Side-chain replacements in a nanobody against a Pantoea DUF3225 protein

The target is a DUF3225 domain-containing protein from an unclassified Pantoea, and the sequence used may be just one domain of it. All structures and outcomes here are computed, and none has been tested by experiment.

Target sequence: MIMNDPKTVREITDIVKAYDKALIENDLDAINAFFLNSEEIVRYGPNENLYGAKAIAAFRAARPAGPKPRSVTAIHVIVTGKDHAIAHTEFFTPDSDKCGRQTQCWSRFPDGWKIIGAHVSYIS

Starting nanobody: QVQLVESGGGLVQAGGSLRLSCAASGRTFGIQVTGWFRQAPGKEREIVGAISNRNGKTYYADSVRGRVTISRDYAQNTVYLQMNSLKPEDTAVYYCAAAPIDYGPYGGPDYYYDYWGQGTQVTVSS

A model of the two together, with the target as the first chain:
């Protein structure tokens, strides 16, 4: 099994940056397009558990102001083979000194890379 | 908007020591990693090591492991490269570089770094 192929690591790093840009812009269509359209995926947020792509999309649509702005300070990527990756993002919001952490599990599909699982938390 | 200035290069005899400094100015609070690179004549630029501003962890390339130490003076916004037991093959232009995102423990390739100094020459005589 190939580990951390440099081209694939860079590809995932760029996609994670694109996800962060879509999040900052509150571009709901772009954000939702990163997630696999499946009811089997799971996203754990700081205060919510979301089961399936429909629940994830509904959660984002229900936010009155969208997500808080954030500054990404770290991106750590691990790739196994050519089609699977885990990306860890660390970030801060303007109103807190607490580090936010986001883990995304990515898989390659015929139409591109998709998130199949995600977890967001803050250091308490 | 970040400027980096290296200093401390020069001529040193094999087996000697040298400390390079990388002074940062401008909007330095967003820098997450400072790296040291070197480029010998006719060779590609290579990482020497890096230090994370988030947690102080250091990384060193295998070619220099055990002979170099990277440290930081937060009050002066300066990162140091202490080189010991210098060899003629350490002769190169040494660059410091800074990245706004920490991509992992290995310092990473040069394209992770957005800001670069102009370099300082280190020459190790036999």
């Amino acid at each position: 099994m190939i580990m951390n192929d440099p081209k694939t690591v860079r590809e995932i790093t760029d996609i994670v940056k694109a996800y962060d840009k879509a999040l900052i812009e509150n571009d709901l269509d772009a954000i939702n397009a990163f997630f696999l359209n499946s009811e089997e995926i799971v996203r754990y947020g700081p205060n919510e558990n979301l089961y399936g792509a429909k629940a994830i999309a509904a959660f984002r649509a229900a936010r009155p102001a969208g997500p808080k702005p954030r500054s990404v300070t770290a991106i750590h990527v691990i790739v196994t083979g050519k089609d699977h990756a885990i990306a860890h993002t660390e970030f801060f919001t303007p109103d807190s000194d607490k580090c936010g952490r986001q883990t995304q599990c990515w898989s390659r599909f015929p139409d591109g890379w998709k998130i199949i699982g995600a977890h967001v938390s803050y250091i308490s | 908007q970040v400027q980096l200035v290296e200093s401390g290069g020069g001529l040193v005899q094999a087996g000697g020591s040298l400390r390079l400094s990388c002074a940062a100015s401008g909007r330095t609070f967003g820098i997450q990693v400072t790296g040291w690179f070197r480029q010998a004549p006719g060779k590609e630029r290579e990482i020497v090591g890096a230090i994370s501003n988030r947690n102080g962890k250091t990384y060193y390339a295998d070619s220099v492991r055990g002979r170099v130490t990277i440290s930081r003076d937060y009050a002066q916004n300066t990162v140091y490269l202490q080189m010991n037991s210098l060899k003629p093959e350490d002769t190169a232009v040494y660059y410091c570089a800074a990245a706004p995102i920490d991509y992992g423990p290995y310092g990473g390739p040069d394209y992770y770094y957005d800001y670069w100094g102009q370099g300082t020459q280190v020459t190790v005589s036999s």

Residues are numbered sequentially along each chain, with no antibody scheme. The nanobody sits across a helix and a neighboring strand of the target, mainly through CDR3. Binder I101 rests on target A74 and I75, while binder D102 lies against A74 and forms backbone-to-backbone hydrogen bonds with T73 and I75. Binder Y103 reaches from target I75 to the helix residues T13 and K17, hydrogen-bonding to the lysine, and binder Y111 leans on target R10. From the other loops, Q32 (CDR1) contacts target T73 and R54 (CDR2) forms a salt bridge with target E90.

All replacements are in the binder. Each mutant is made from, and compared with, the working design, meaning the best so far.

1. Y111→R + Y112→K ranks worse than the start, which remains the working design. These CDR3 tyrosines lie at the target helix, Y111 against R10 and Y112 just brushing V9. The mutant has no reliable pose to inspect, but exchanging aromatic rings for positive charges beside a target arginine is plausibly unfavorable.

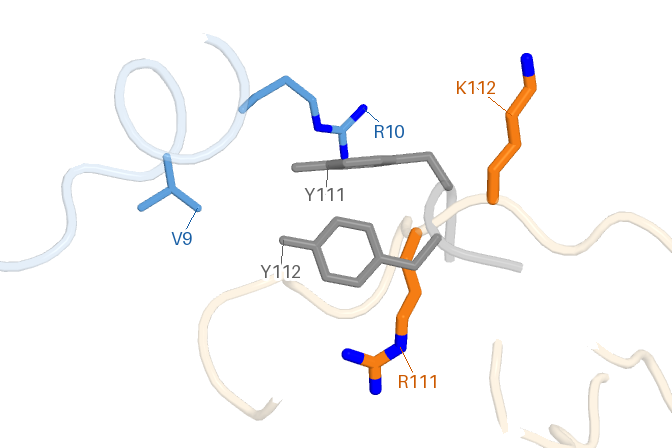
Y111→R + Y112→K near target V9 and R10, with old side chains in gray, new ones in orange and target residues in blue. Only one of the repeated predictions is pictured each time, with dashes for its possible hydrogen bonds; the text goes by what most predictions agree on, which may be fewer bonds.

2. Y106→N + G107→N ranks better and becomes the working design. Neither CDR3 position had a steady contact before. N106 now grazes target V9 and V77, while N107 still makes no lasting contact. So small a change at the interface hardly explains the gain, which may come from the shape of the loop.

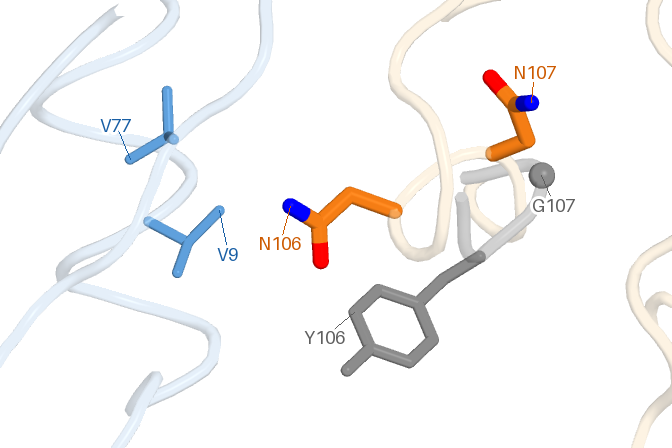
Y106→N + G107→N near target V9 and V77, with the old binder superimposed on the new pose.

3. I101→H + Y103→F is predicted to bind much more weakly and is dropped. Histidine puts a polar ring where isoleucine met the nonpolar target A74 and I75. Phenylalanine lacks the hydroxyl with which Y103 can bond to target K17. Either could be costly, but the mutant cannot be placed with confidence.

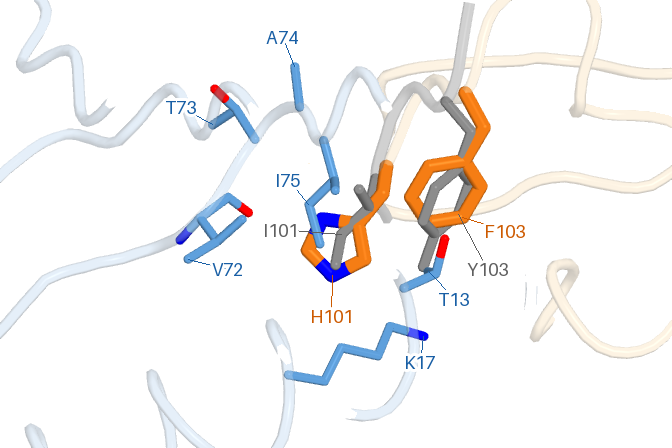
I101→H + Y103→F, overlaid on the earlier design's pose, with target T13, K17 and V72 to I75.

4. N55→D + P109→Y has higher predicted affinity, and both replacements are kept. Position 55 in CDR2 makes no steady contact with either side chain. In CDR3, P109 also had none, but Y109 settles against target P6. Aromatic rings pair well with proline, so this is the likelier source of the gain, although the two replacements are not tested apart.

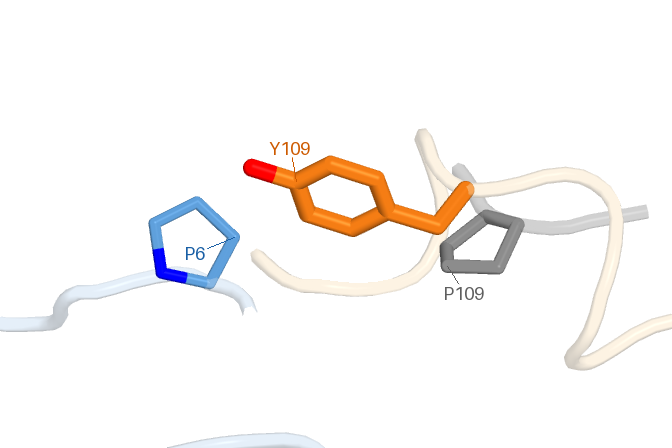
P109→Y beside target P6.

5. I101→Y + Y109→N ranks worse, so mutant 4 stays. In the working design, I101 covers target V72 as well as A74 and I75. Tyrosine keeps V72 and I75 and adds K17 and T73, but gives up A74. N109 loses the contact with target P6. Binder Y111 gains a hydrogen bond to target D14, which apparently does not offset these changes.

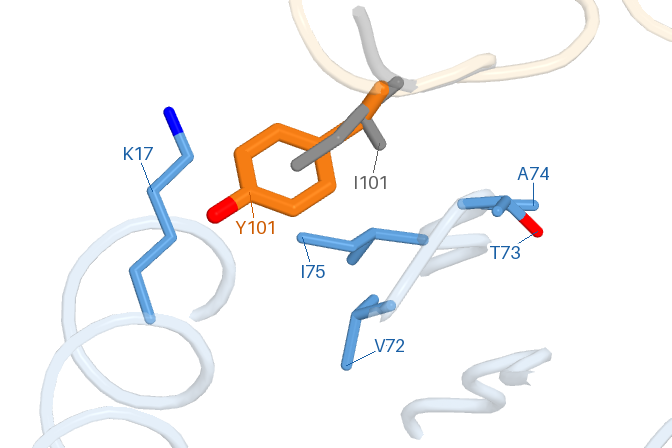
I101→Y with target K17 and V72 to I75.

6. Y103→K + Y112→H has far lower predicted affinity and is set aside. Both tyrosines bear on target T13 in the working design, and Y103 also meets K17 and I75. No trustworthy pose emerges. A lysine at 103 would remove the ring and bring a like charge toward target K17, a reasonable suspect for the loss.

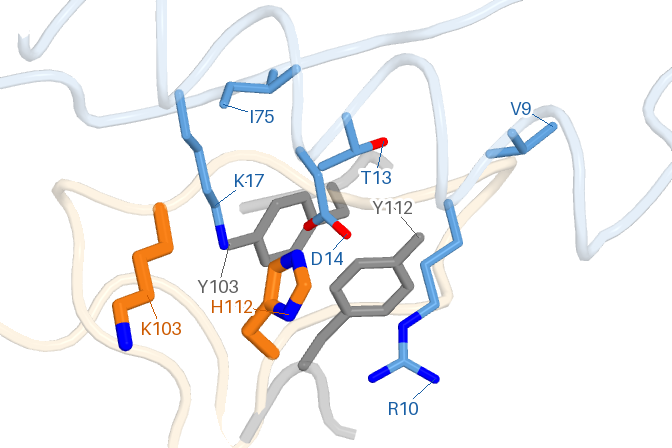
Y103→K + Y112→H, overlaid on the earlier design's pose, with target V9, R10, T13, D14, K17 and I75.

7. I101→W + Y112→L ranks much worse and is discarded. Tryptophan may be too bulky for the spot isoleucine occupies on target V72, A74 and I75, and leucine offers target T13 neither a flat ring nor a hydroxyl. The mutant's placement is too uncertain to check either idea.

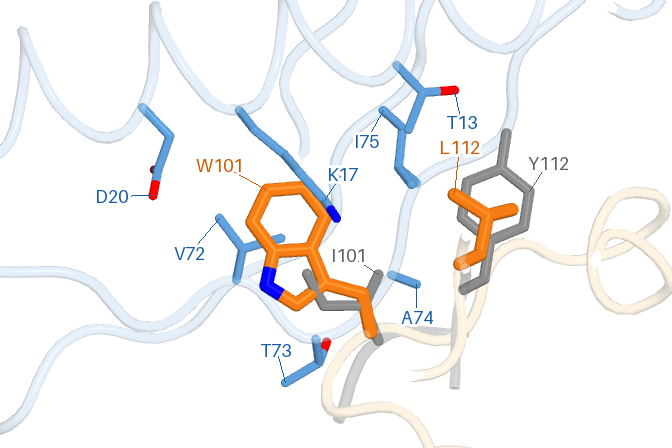
I101→W + Y112→L with target T13, K17, D20 and V72 to I75.

8. K57→N + P100→E is predicted to bind more tightly and takes over as the working design. Position 57 in CDR2 has no steady contact before or after, and E100 in CDR3 skims target V72 and T73 just as proline did. The contacts do not explain the gain. A more negative net charge or a freer CDR3 backbone could contribute.

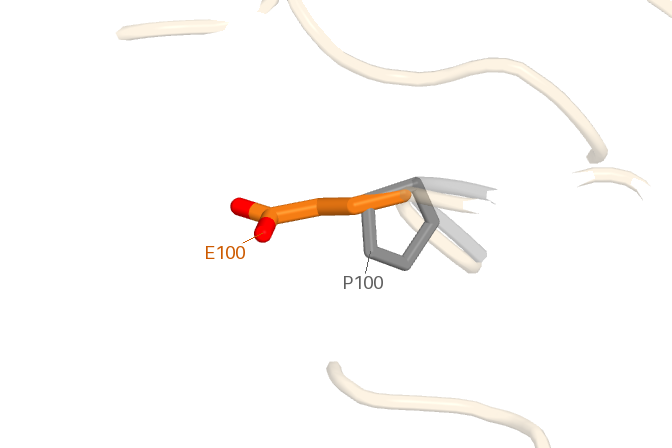
P100→E, with no target residue close enough to be drawn.

9. G30→R + N53→G ranks about the same and is not adopted. R30 in CDR1 makes a glancing contact with target S71, where glycine had none, and position 53 in CDR2 remains without a steady partner. Both appear peripheral to the interface.

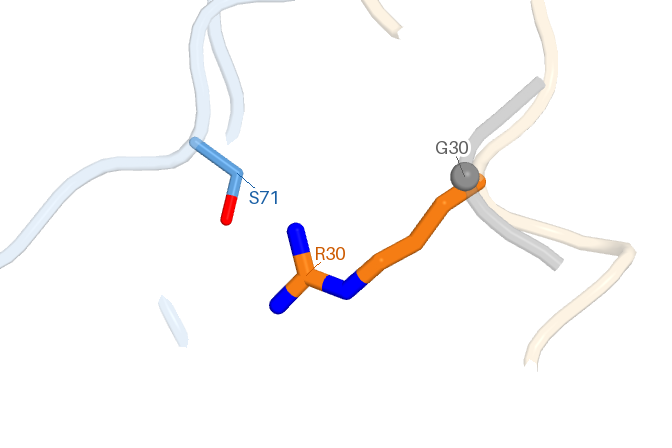
G30→R near target S71.

10. With D102→K + Y103→F, predicted affinity is much lower, and mutant 8 is retained. K102 keeps the backbone bonds to target T73 and I75, which need no particular side chain, but no longer lies against A74. F103 holds T13 and I75 but loses K17, hydrogen bond included. Elsewhere, binder G104 gains a backbone bond to target I75, while binder R54 loses its salt bridge to E90. Backbone pairing alone seems insufficient.

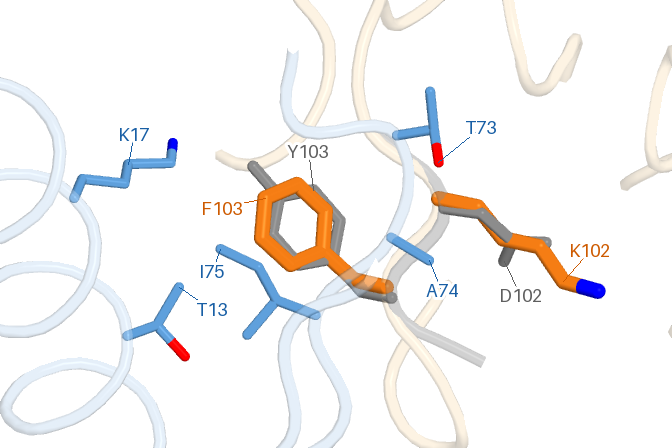
D102→K + Y103→F with target T13, K17, T73, A74 and I75.

11. N106→L + Y109→W ranks far worse and is not kept. L106 loses the light touch on target V9 and V77, and W109, though aromatic, leaves P6. Binder N107 now meets target V9 and bonds to the backbone of V77, and binder Y112 bonds to the backbone of target R10. The loop appears to rearrange, and its new hydrogen bonds do not rescue the result.

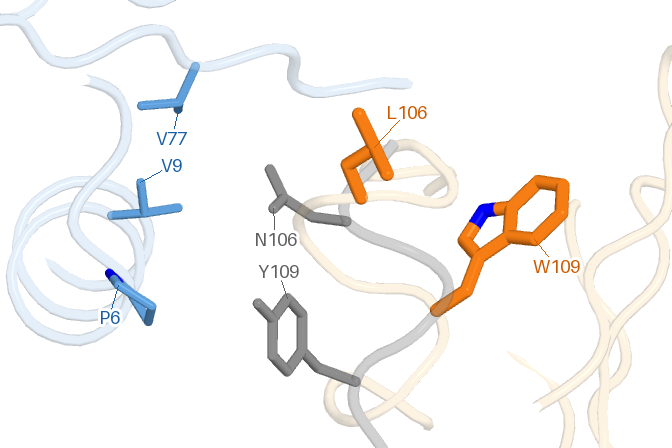
N106→L + Y109→W with target P6, V9 and V77.

12. N106→L + Y112→H is predicted to bind far more weakly, leaving the working design unchanged. This time L106 does rest on target V9, a natural nonpolar pairing. However, the smaller H112 only grazes target T13, and binder Y103 stops packing against K17. A looser hold on that part of the helix may be responsible, though leucine at 106 now features in two poor mutants.

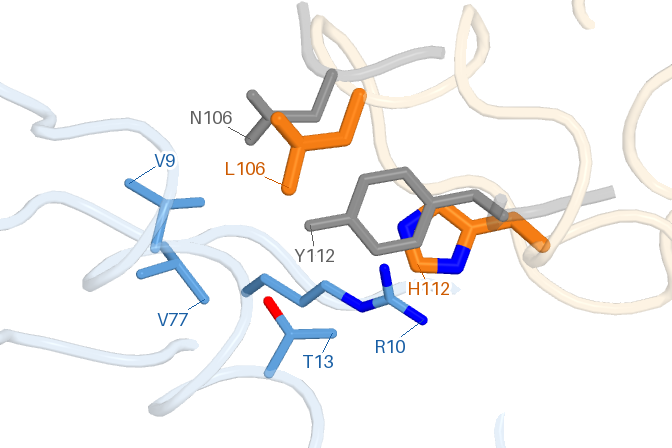
N106→L + Y112→H with target V9, R10, T13 and V77.

13. Q32→L + G104→N ranks much worse and is dropped. In CDR1, leucine keeps only a faint version of glutamine's contact with the polar target T73. In CDR3, N104 brushes target H76 as glycine did. These modest changes do not account well for so large a fall. Glycine may permit a backbone shape that the loop needs.

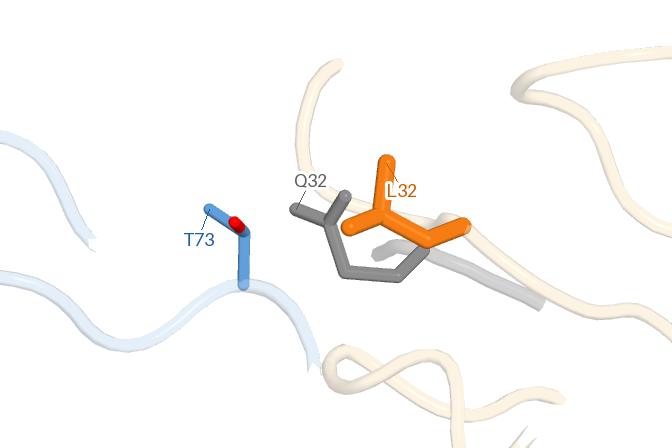
Q32→L beside target T73.

14. For Y103→W + Y111→H, predicted affinity is far lower, and neither replacement is kept. W103 still spans target T13, K17 and I75, but the hydrogen bond to K17 is gone. H111 stays against target R10. Binder Y112 gains a hydrogen bond to T13, while binder Y109 comes away from P6. Covering the same residues with different rings is apparently not enough.

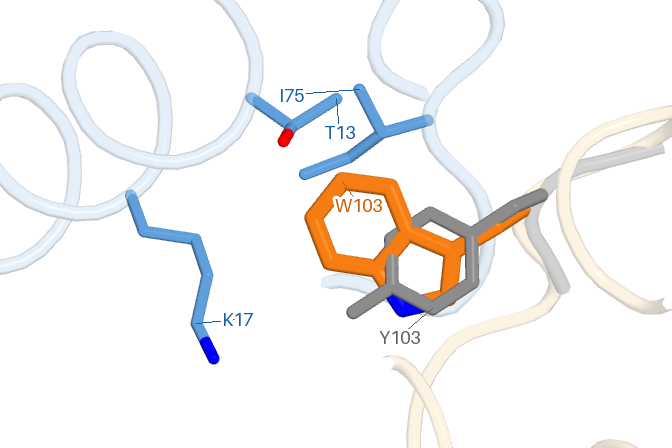
Y103→W with target T13, K17 and I75.

15. E100→Y + Y103→V ranks far below the working design and is set aside. E100 had only marginal contact with target V72 and T73, so suspicion falls mainly on valine, which is probably too short to span I75, T13 and K17 and has no hydroxyl. There is no dependable pose to confirm this.

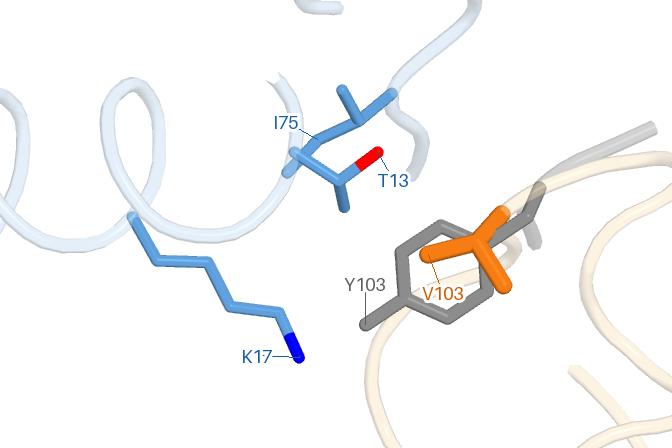
Y103→V with target T13, K17 and I75.

16. I101→Q + G104→L is predicted to bind much more weakly and is discarded. Glutamine brings a polar amide to the nonpolar target V72, A74 and I75, while leucine adds bulk and restricts the backbone beside target H76. Both are plausible liabilities, though the model finds no convincing placement.

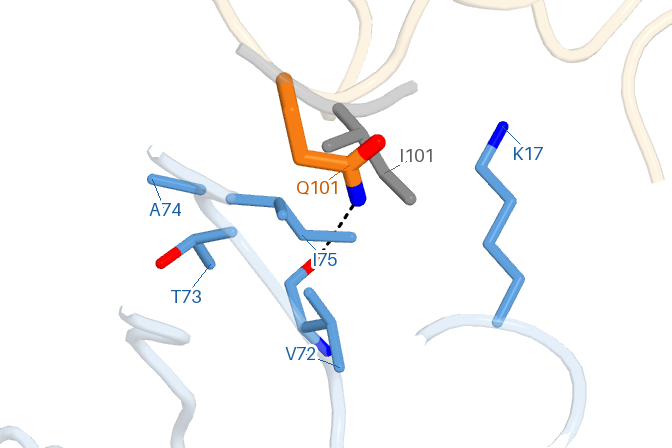
I101→Q with target K17 and V72 to I75.

17. Y103→H + Y109→F ranks worse, and mutant 8 stands. F109 preserves the contact with target P6, suggesting that this contact depends on the ring more than the hydroxyl. H103 only skims target T13, K17, I75 and H76 and makes no hydrogen bond to K17, so its shorter reach is the likelier cause.

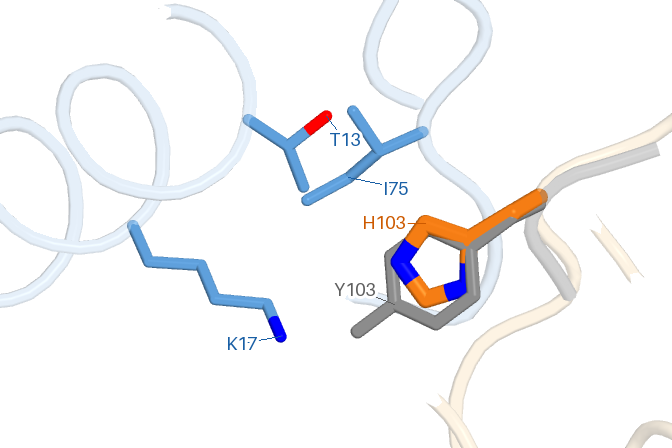
Y103→H with target T13, K17 and I75.

18. I101→Y + D102→V has much lower predicted affinity and is not adopted. It alters the two residues lying along target V72 to I75, and yields no reliable pose. Mutant 5 could still be placed with Y101, so valine at 102 may add to the damage, but that mutant differs at other positions too.

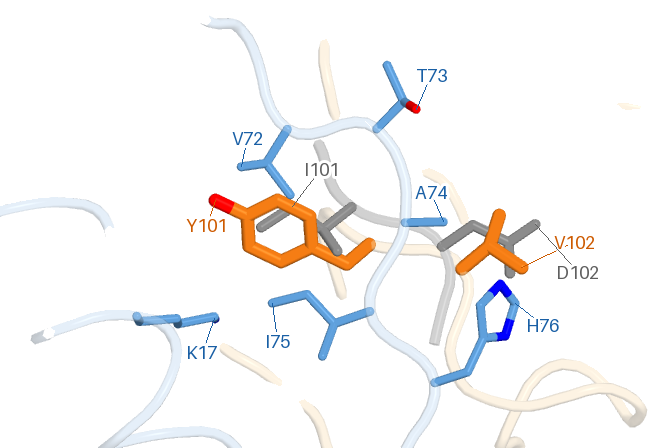
I101→Y + D102→V with target K17 and V72 to H76.

The best design overall is mutant 8, carrying N55→D + K57→N + P100→E + Y106→N + G107→N + P109→Y. It ranks far better than the start, and its predicted interface is of moderate confidence.

Final nanobody: QVQLVESGGGLVQAGGSLRLSCAASGRTFGIQVTGWFRQAPGKEREIVGAISNRDGNTYYADSVRGRVTISRDYAQNTVYLQMNSLKPEDTAVYYCAAAEIDYGPNNGYDYYYDYWGQGTQVTVSS

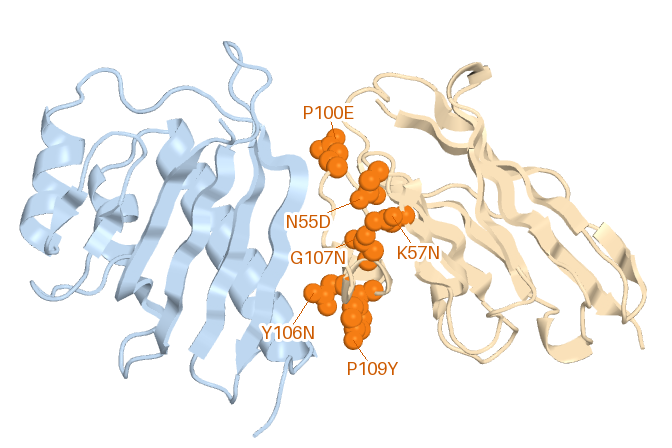
The final complex, with the target in pale blue, the binder in pale orange and side chains that differ from the start as orange spheres.

Because replacements come in pairs, the preferences at single positions are inferences. Along the target strand, the predictions favor a compact nonpolar side chain, binder I101, on V72, A74 and I75, followed by D102 with its backbone paired to T73 and I75. They favor tyrosine at binder 103, which both bridges I75 to T13 and K17 and hydrogen-bonds to the lysine. Every mutant that changes 101, 102 or 103 ranks worse.

Along the helix, the predictions favor tyrosine rings: binder Y109 on target P6, Y111 on R10 and Y112 on T13. Binder Q32 on target T73 and the salt bridge from binder R54 to target E90 complete the interface.

The predictions weigh against bulky or polar side chains at binder 101, positive charges at 102, 103, 111 and 112, leucine at 106, tryptophan at 109 and replacing G104. The gains all come from positions that initially make little or no contact, with the central contacts left intact.